Researcher: The target is a bacterial ABM domain-containing protein, with this sequence: MSKKLSIIRFKPKPEHYDDFLQDVIENGKEREPGTHFVMKKDDEVIAIVIRDSEGFEQSAQDGVVNWLDERRPMLQEFDPVNRHTIPMTGDLIE

The starting nanobody, numbered sequentially along its chain, is: QVQLQESGGGLVQAGGSLRLSCAASGSNFRNYDLGWYRQAPGKQREFVAISFVDDTYYAGSVKGRFTISRDNAKNTVYLQMNSLEPEDTAVYYCNVRSVEFAYWGQGTQVTVSA

In silico complex, binder last:
């Protein structure tokens, strides 16, 4: 069973950076251990998520979309196309 | 697993029209952003159009000539391209993204002759 790795970039507003970073960390605690990591880099918060290929289910995505929608006021837009997130996904090679 | 397949490309004379389709297998995409990008020979891939859940956005060079639309029940996104110009010649890629992932199609060639 292959796994996917996603890297999701967020750019919090400076006044919300620490609060948003904490929110991403807390969101990761709801995931299976060893499958969610958080990186600070410059003005960005970066989530790294390992998922089974089956993790593309609609209900899981609805939950993450709702989580983000509630937090969009804390974020800057990268650009008009990406808005508040830049995700990248590929196969995890072990 | 998401698989994306573009269709509708081809050869057309300047001033003509084409309609691209991108069908996704697997998941329903009603909560996803669905986009079109293109890459001409020797150039970097560039944004064309995106359908957010409740809005759309176009690159300036195609606004007014191209229209993006979606059919969530069929997991399909469309790009209607009118008033085509030779500079629209490129491989067109569809893109599906959400908060945690982004997938790309394999591309369909559009060639606009003078």
């Amino acid at each position: 069973m292959s796994k996917k790795l996603s890297i999701i970039r967020f750019k919090p507003k400076p006044e919300h950076y620490d609060d948003f970073l904490q929110d991403v960390i807390e969101n990761g605690k709801e995931r299976e251990p060893g499958t969610h990591f958080v990186m600070k880099k410059d003005d960005e918060v970066i989530a790294i998520v390992i998922r089974d290929s089956e993790g593309f289910e609609q209900s899981a995505q609805d939950g993450v979309v709702n989580w983000l929608d509630e937090r969009r006021p804390m974020l800057q837009e990268f650009d008009p196309v990406n808005r508040h997130t830049i995700p990248m996904t590929g196969d995890l090679i072990e | 697993q998401v698989q994306l397949q573009e269709s509708g490309g081809g050869l057309v004379q300047a001033g003509g029209s084409l309609r691209l389709s991108c069908a996704a297998s697997g998941s329903n995409f009603r909560n996803y952003d669905l986009g079109w990008y293109r890459q001409a020979p020797g150039k970097q891939r560039e944004f064309v159009a995106i359908s957010f859940v409740d809005d759309t956005y176009y690159a300036g060079s195609v606004k007014g000539r191209f229209t993006i639309s979606r059919d969530n029940a069929k997991n399909t996104v469309y790009l209607q391209m009118n008033s085509l110009e030779p500079e629209d010649t490129a491989v067109y890629y569809c893109n599906v993204r959400s908060v945690e992932f982004a997938y790309w199609g394999q591309g369909t060639q559009v060639t606009v002759s003078a």

Modeller: Every structure here, and every gain, loss or tie in binding, is a computational estimate rather than a measurement.

Researcher: The binder's Tyr57, in CDR2, rests against the target's Pro80 and Val81. How is Y57E predicted to bind compared with the starting design?

Modeller: Far more weakly, and the prediction cannot place this candidate on the target with confidence. Proline and valine offer a nonpolar surface, which probably suits an aromatic ring much better than a charged carboxylate. The starting design remains the running best.

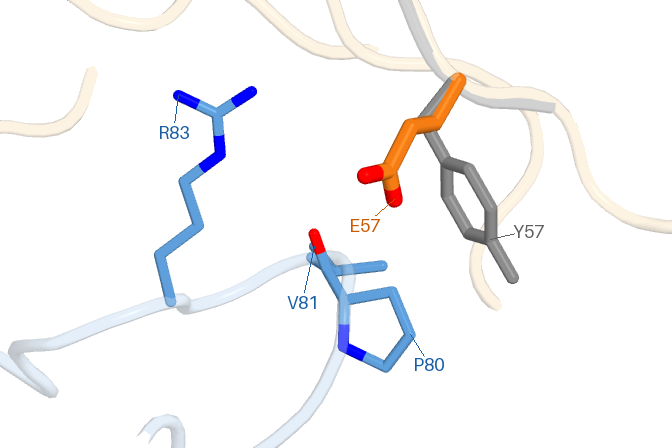
Y57E laid onto the earlier design's pose near target Pro80, Val81 and Arg83, with the old side chain gray, the new one orange and target residues blue. Only one of the repeated predictions is pictured each time, with dashes for its possible hydrogen bonds; only those that persist from model to model count as bonds in the text.

Researcher: In CDR3, the binder's Ser98 hydrogen-bonds to target Gln61. Does S98R gain or lose predicted affinity?

Modeller: It loses affinity in the model, so we keep serine. The arginine only grazes target Ala60 and Pro87, and the neighbouring binder Val99 loses contact with target Val65. The long side chain may unsettle the loop without finding a charged partner.

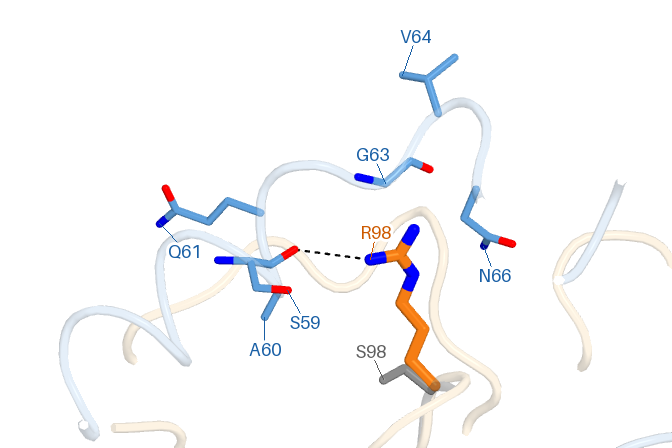
S98R beside the target stretch from Ser59 to Asn66.

Researcher: The binder's Ser27, in CDR1, has no steady contact with the target. If I introduce S27G, does predicted binding go down?

Modeller: No, it goes up, and this becomes the running best. Gly27 itself just brushes target Phe56 and Gln58. However, the backbone of binder Asn28 now hydrogen-bonds to Gln58, and binder Tyr32 to target Asp62, although the Ser98 bond to Gln61 goes. Glycine's backbone freedom may let CDR1 settle better against the target.

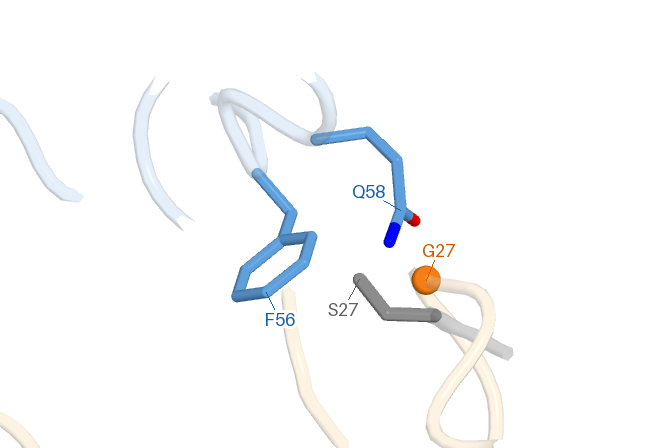
S27G with target Phe56 and Gln58.

Researcher: The binder's Phe52, in CDR2, lies against target Val81 and Arg83. Is F52D something I'd regret ordering?

Modeller: Probably, as predicted binding gets far worse and no reliable pose emerges. Aspartate might seem a natural partner for Arg83, but the ring's broad contact with the valine and arginine is likely worth more than that charge pair. Phe52 stays.

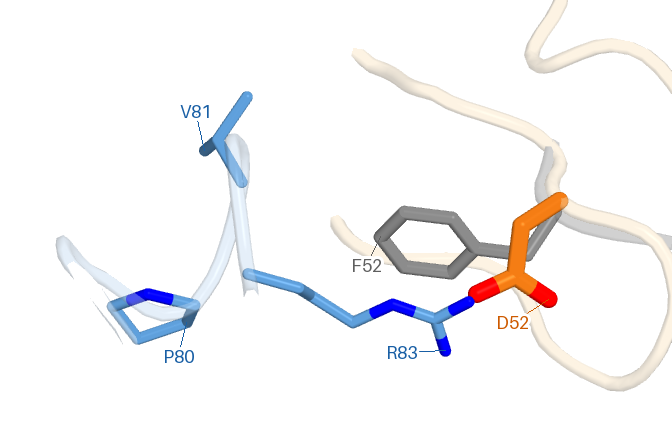
F52D laid onto the earlier design's pose, with target Pro80, Val81 and Arg83.

Researcher: In the running best, CDR1's Asn31 makes only light contact with target Asp62 and Val65. With N31Y, would the complex be more or less stable?

Modeller: Less stable, by prediction, so it is set aside. The tyrosine merely skims Val65, while binder Val2 and Phe29 leave target Phe56, and Asn28 loses its bond to Gln58. The rigid ring seems to disturb the loop while adding little contact of its own.

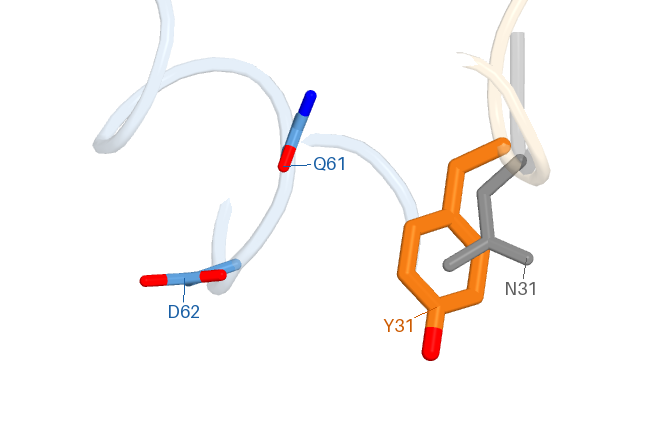
N31Y with target Gln61 and Asp62.

Researcher: Also in CDR1, the binder's Phe29 sits against target Phe56. Describe how F29M binds compared with the running best.

Modeller: It is predicted to bind more weakly. Methionine finds no lasting contact, and binder Val2 and Tyr32 also come away from Phe56. That suggests the Phe29 ring organises a small hydrophobic cluster that a flexible chain cannot hold together.

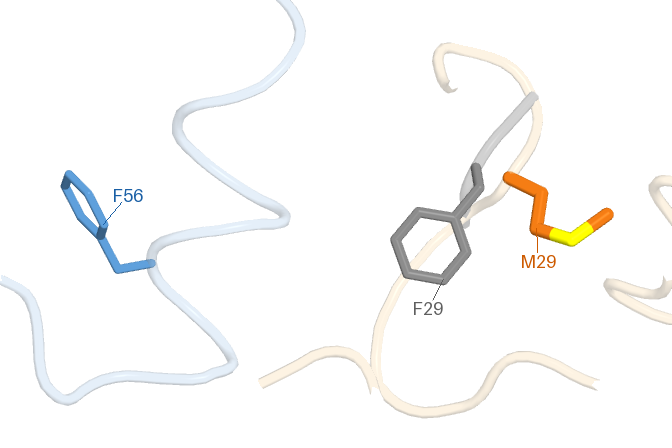
F29M with target Phe56.

Researcher: Starting again from Phe29 and its contact with Phe56, does F29L gain or lose affinity?

Modeller: It is predicted to lose a great deal, and the complex has no dependable pose. Leucine and methionine are both hydrophobic, so the flat aromatic shape seems to matter, though the contacts don't explain why leucine fares worse. We retain Phe29.

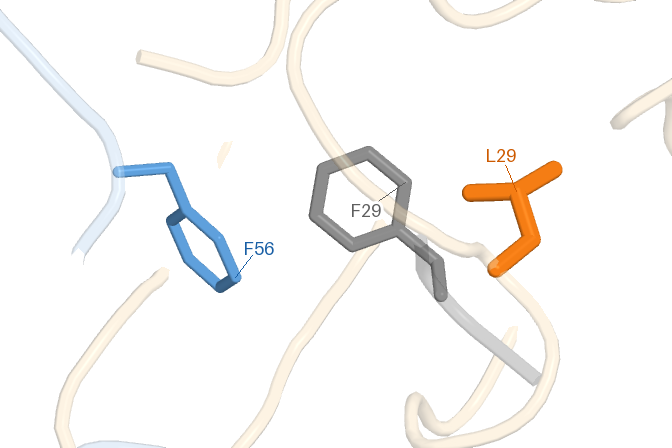
F29L laid onto the earlier design's pose beside target Phe56.

Researcher: The binder's Glu100, in CDR3, forms a salt bridge with target Arg31, hydrogen-bonds to Gln61 and touches Ile8 and Val64, while its backbone bonds to Ser6. If I introduce E100I, does binding drop?

Modeller: Yes, the predicted drop is large, and glutamate stays. Isoleucine preserves the backbone bond and the Ile8 contact but loses the rest, and binder Tyr32 lets go of target Asp62 and Val65. Despite its hydrophobic walls, this site appears to need a charged tip for the target's arginine.

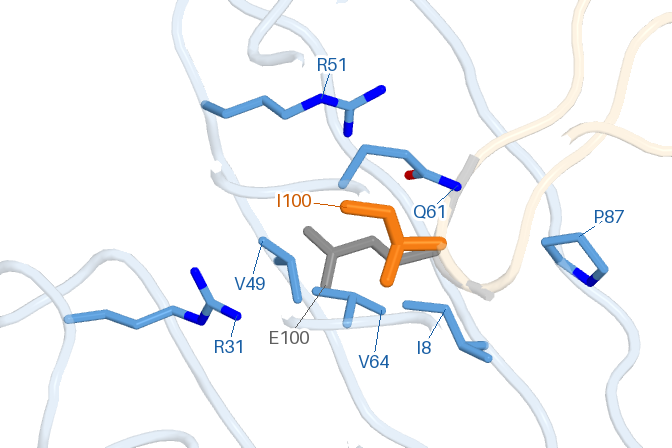
E100I among target Ile8, Arg31, Val49, Arg51, Gln61, Val64 and Pro87.

Researcher: The binder's Asn28, in CDR1, hydrogen-bonds to target Gln58 through its backbone. Would I regret ordering N28Q?

Modeller: Probably; computed binding gets worse, so we keep asparagine. Gln28 has no stable contact, Phe29 loses target Phe56, and Tyr32 loses its bonds to target Asp62. Glutamine could in principle make the same backbone bond, so the shorter asparagine may be supporting the loop's shape.

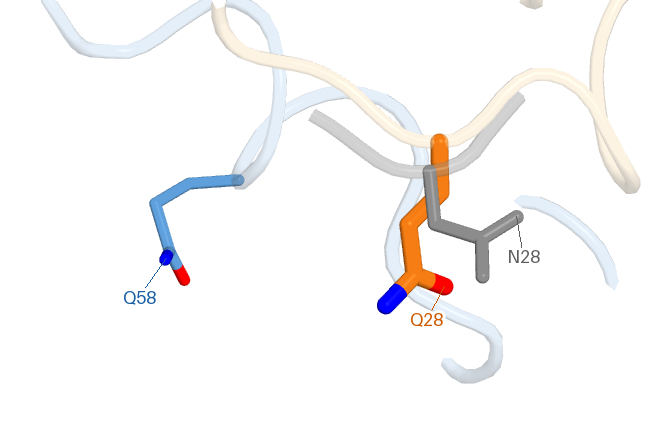
N28Q with target Gln58.

Researcher: Back to the binder's Asn31, with its glancing contacts to target Asp62 and Val65. Would N31R make the complex more or less stable?

Modeller: More stable in the prediction, and it joins S27G in the running best. The arginine lies along target Val65 and hydrogen-bonds to Asn66. Unlike tyrosine's ring, its flexible stem can probably follow the helix surface and deliver a polar tip. Acidic residues are nearby, but this model shows no salt bridge to them.

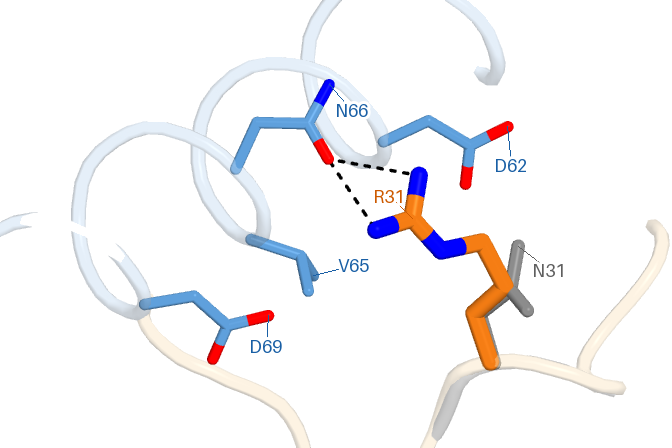
N31R with target Asp62, Val65, Asn66 and Asp69.

Researcher: CDR3's Ala102 touches target Pro87, and its backbone hydrogen-bonds to Thr89. How does A102S bind compared with the running best?

Modeller: It is predicted to bind more tightly, so we carry it forward too. Serine retains both contacts, and binder Glu100 gains a second salt bridge, to target Arg51, while binder Tyr32 and Arg97 lose some hydrogen bonds to the target's backbone. A small shift of CDR3 may be responsible, but no new contact from the serine explains the gain.

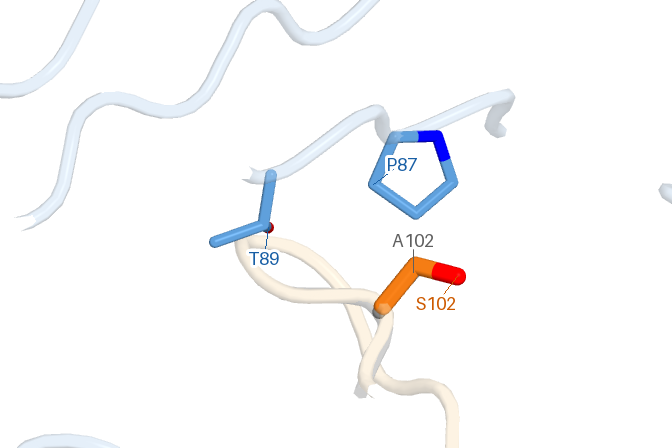
A102S with target Pro87 and Thr89.

Researcher: The binder now has Ser102 against Pro87 and bonded to Thr89. Does S102Y gain or lose affinity?

Modeller: It loses predicted affinity by a wide margin, so serine remains. Tyrosine still touches Pro87, but the backbone bond to Thr89 disappears, as does binder Tyr103's contact with that threonine. Alanine and serine both allow the bond, so a small side chain probably lets the loop lie close to this target strand.

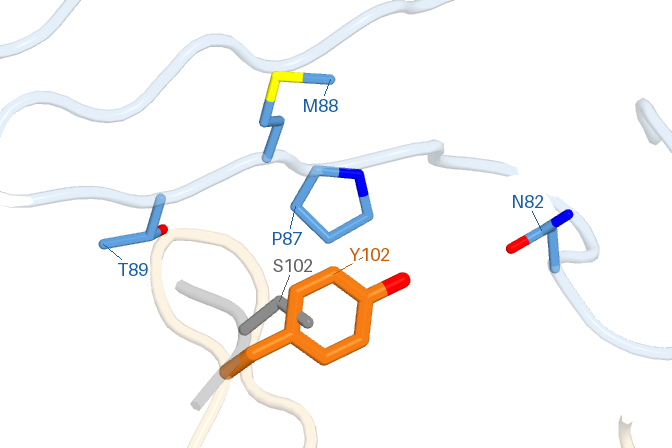
S102Y with target Asn82, Pro87, Met88 and Thr89.

Researcher: The binder's Ser98 now only brushes target Val65, Thr85 and Pro87. If I introduce S98P, does binding go down?

Modeller: Yes, it is predicted to fall, and we leave this one behind. Proline reaches target Phe56, but binder Phe101 shifts from that ring to target Ser6 and Val49, and Tyr103 loses Thr89. As with arginine, the cost seems to come from rearranging CDR3, so serine may matter mainly for loop shape.

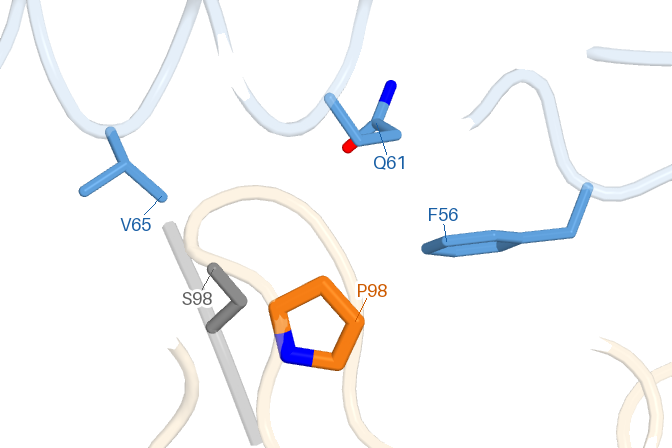
S98P with target Phe56, Gln61 and Val65.

Researcher: CDR1's Tyr32 contacts target Phe56 and Val65 and hydrogen-bonds to Gln58 and Asp62. Is Y32S an order I'd regret?

Modeller: Not really; predicted binding is about unchanged, although serine makes no steady contact. Binder Asn28 now leans on target Gln58, and binder Arg31 forms a salt bridge with target Asp69, which may compensate. A residue with many contacts can still be replaceable. With no gain, the running best keeps Tyr32.

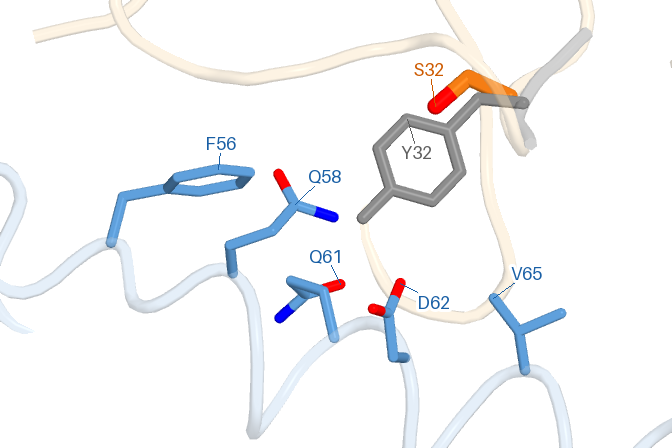
Y32S with target Phe56, Gln58, Gln61, Asp62 and Val65.

Researcher: The binder's Tyr57 still covers target Pro80 and Val81. Would the complex be more or less stable with Y57W?

Modeller: About equally stable in the model, so nothing changes. Tryptophan holds Pro80 but not Val81, and the Glu100 salt bridge to target Arg51 is lost. A larger ring seems acceptable on this patch, where glutamate is not, but the extra size brings no evident benefit.

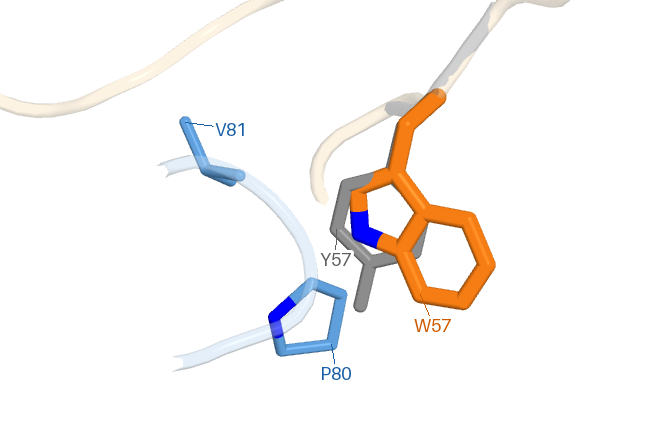
Y57W with target Pro80 and Val81.

Researcher: The binder's Glu100 now pairs with both target Arg31 and Arg51, alongside its contacts with Ser6, Ile8, Gln61 and Val64. How does E100Y bind compared with the running best?

Modeller: Far more weakly, according to the prediction. Tyrosine keeps Ser6, Ile8 and Val64 and hydrogen-bonds to target Asn27, but both salt bridges and the Gln61 bond go, along with several CDR1 hydrogen bonds. Taken with isoleucine, this suggests that filling the space cannot replace the negative charge. Glu100 stays.

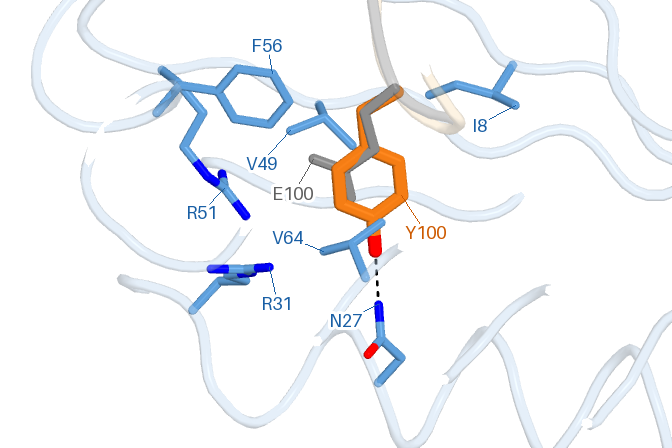
E100Y among target Ile8, Asn27, Arg31, Val49, Arg51, Phe56 and Val64.

Researcher: Next door, the binder's Val99 nestles among target Phe10, Val64, Val65 and Leu68. Does V99D gain or lose affinity?

Modeller: It suffers a large predicted loss and is not kept. Of those four contacts, only Leu68 survives. The aspartate forms a salt bridge with target Arg72 and a backbone bond to Thr85, but sits near the like charge of target Asp69. Binder Arg31 also loses Val65 and Asn66. The new polar contacts probably cannot repay the loss of hydrophobic packing.

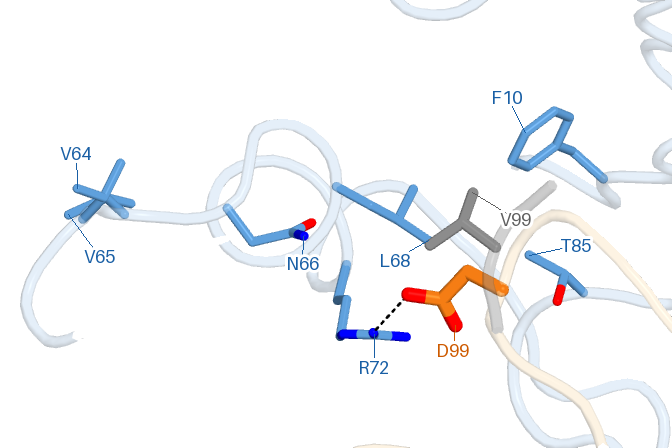
V99D with target Phe10, Val64, Val65, Asn66, Leu68, Arg72 and Thr85.

Researcher: Take the binder's Tyr57 again, against target Pro80 and Val81. If I introduce Y57F, does binding go down?

Modeller: No, predicted binding holds about steady, and tyrosine stays. Phenylalanine keeps both contacts, although Glu100 again loses its bridge to target Arg51. Across the substitutions here, the aromatic ring appears to matter and the hydroxyl seems dispensable.

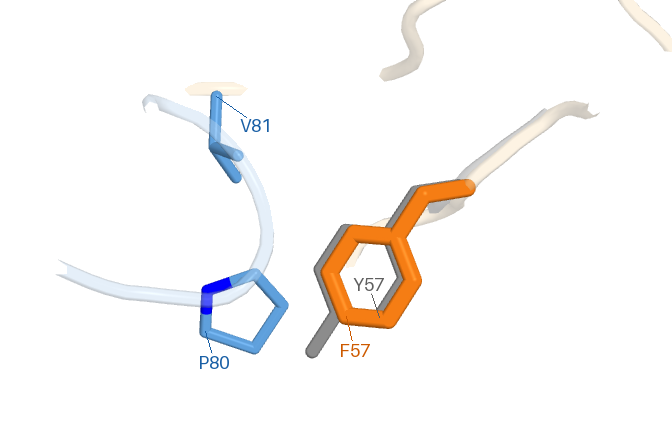
Y57F with target Pro80 and Val81.

Researcher: Which design comes out best overall?

Modeller: The one carrying S27G+N31R+A102S, which is predicted to bind far better than the start and has a confidently modelled interface. Its sequence is: QVQLQESGGGLVQAGGSLRLSCAASGGNFRRYDLGWYRQAPGKQREFVAISFVDDTYYAGSVKGRFTISRDNAKNTVYLQMNSLEPEDTAVYYCNVRSVEFSYWGQGTQVTVSA

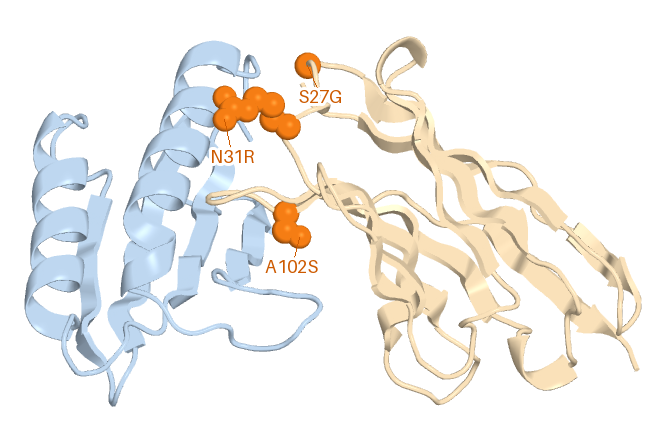
The final complex, with the target pale blue, the binder pale orange and the side chains that differ from the start as orange spheres.

Researcher: What does this target want from a binder?

Modeller: In CDR3, the predictions favor a hydrophobic residue like Val99 for the pocket lined by target Phe10, Val64, Val65 and Leu68, and a negative charge at binder position 100 for target Arg31 and Arg51. They favor serine at 98 and a small residue at 102, where the backbone bonds to target Thr89.

In CDR2, they favor aromatic rings over the target's Pro80, Val81 and Arg83: phenylalanine at binder position 52, and tyrosine, phenylalanine or tryptophan at 57. In CDR1, they favor Gly27 and Asn28, probably for loop shape, Phe29 against target Phe56, and arginine at 31 reaching target Val65 and Asn66. Binder position 32 is more forgiving.

They argue against acids at binder positions 52, 57 and 99, uncharged replacements for Glu100, nonaromatic replacements for Phe29, tyrosine at 31 or 102, and arginine or proline at 98.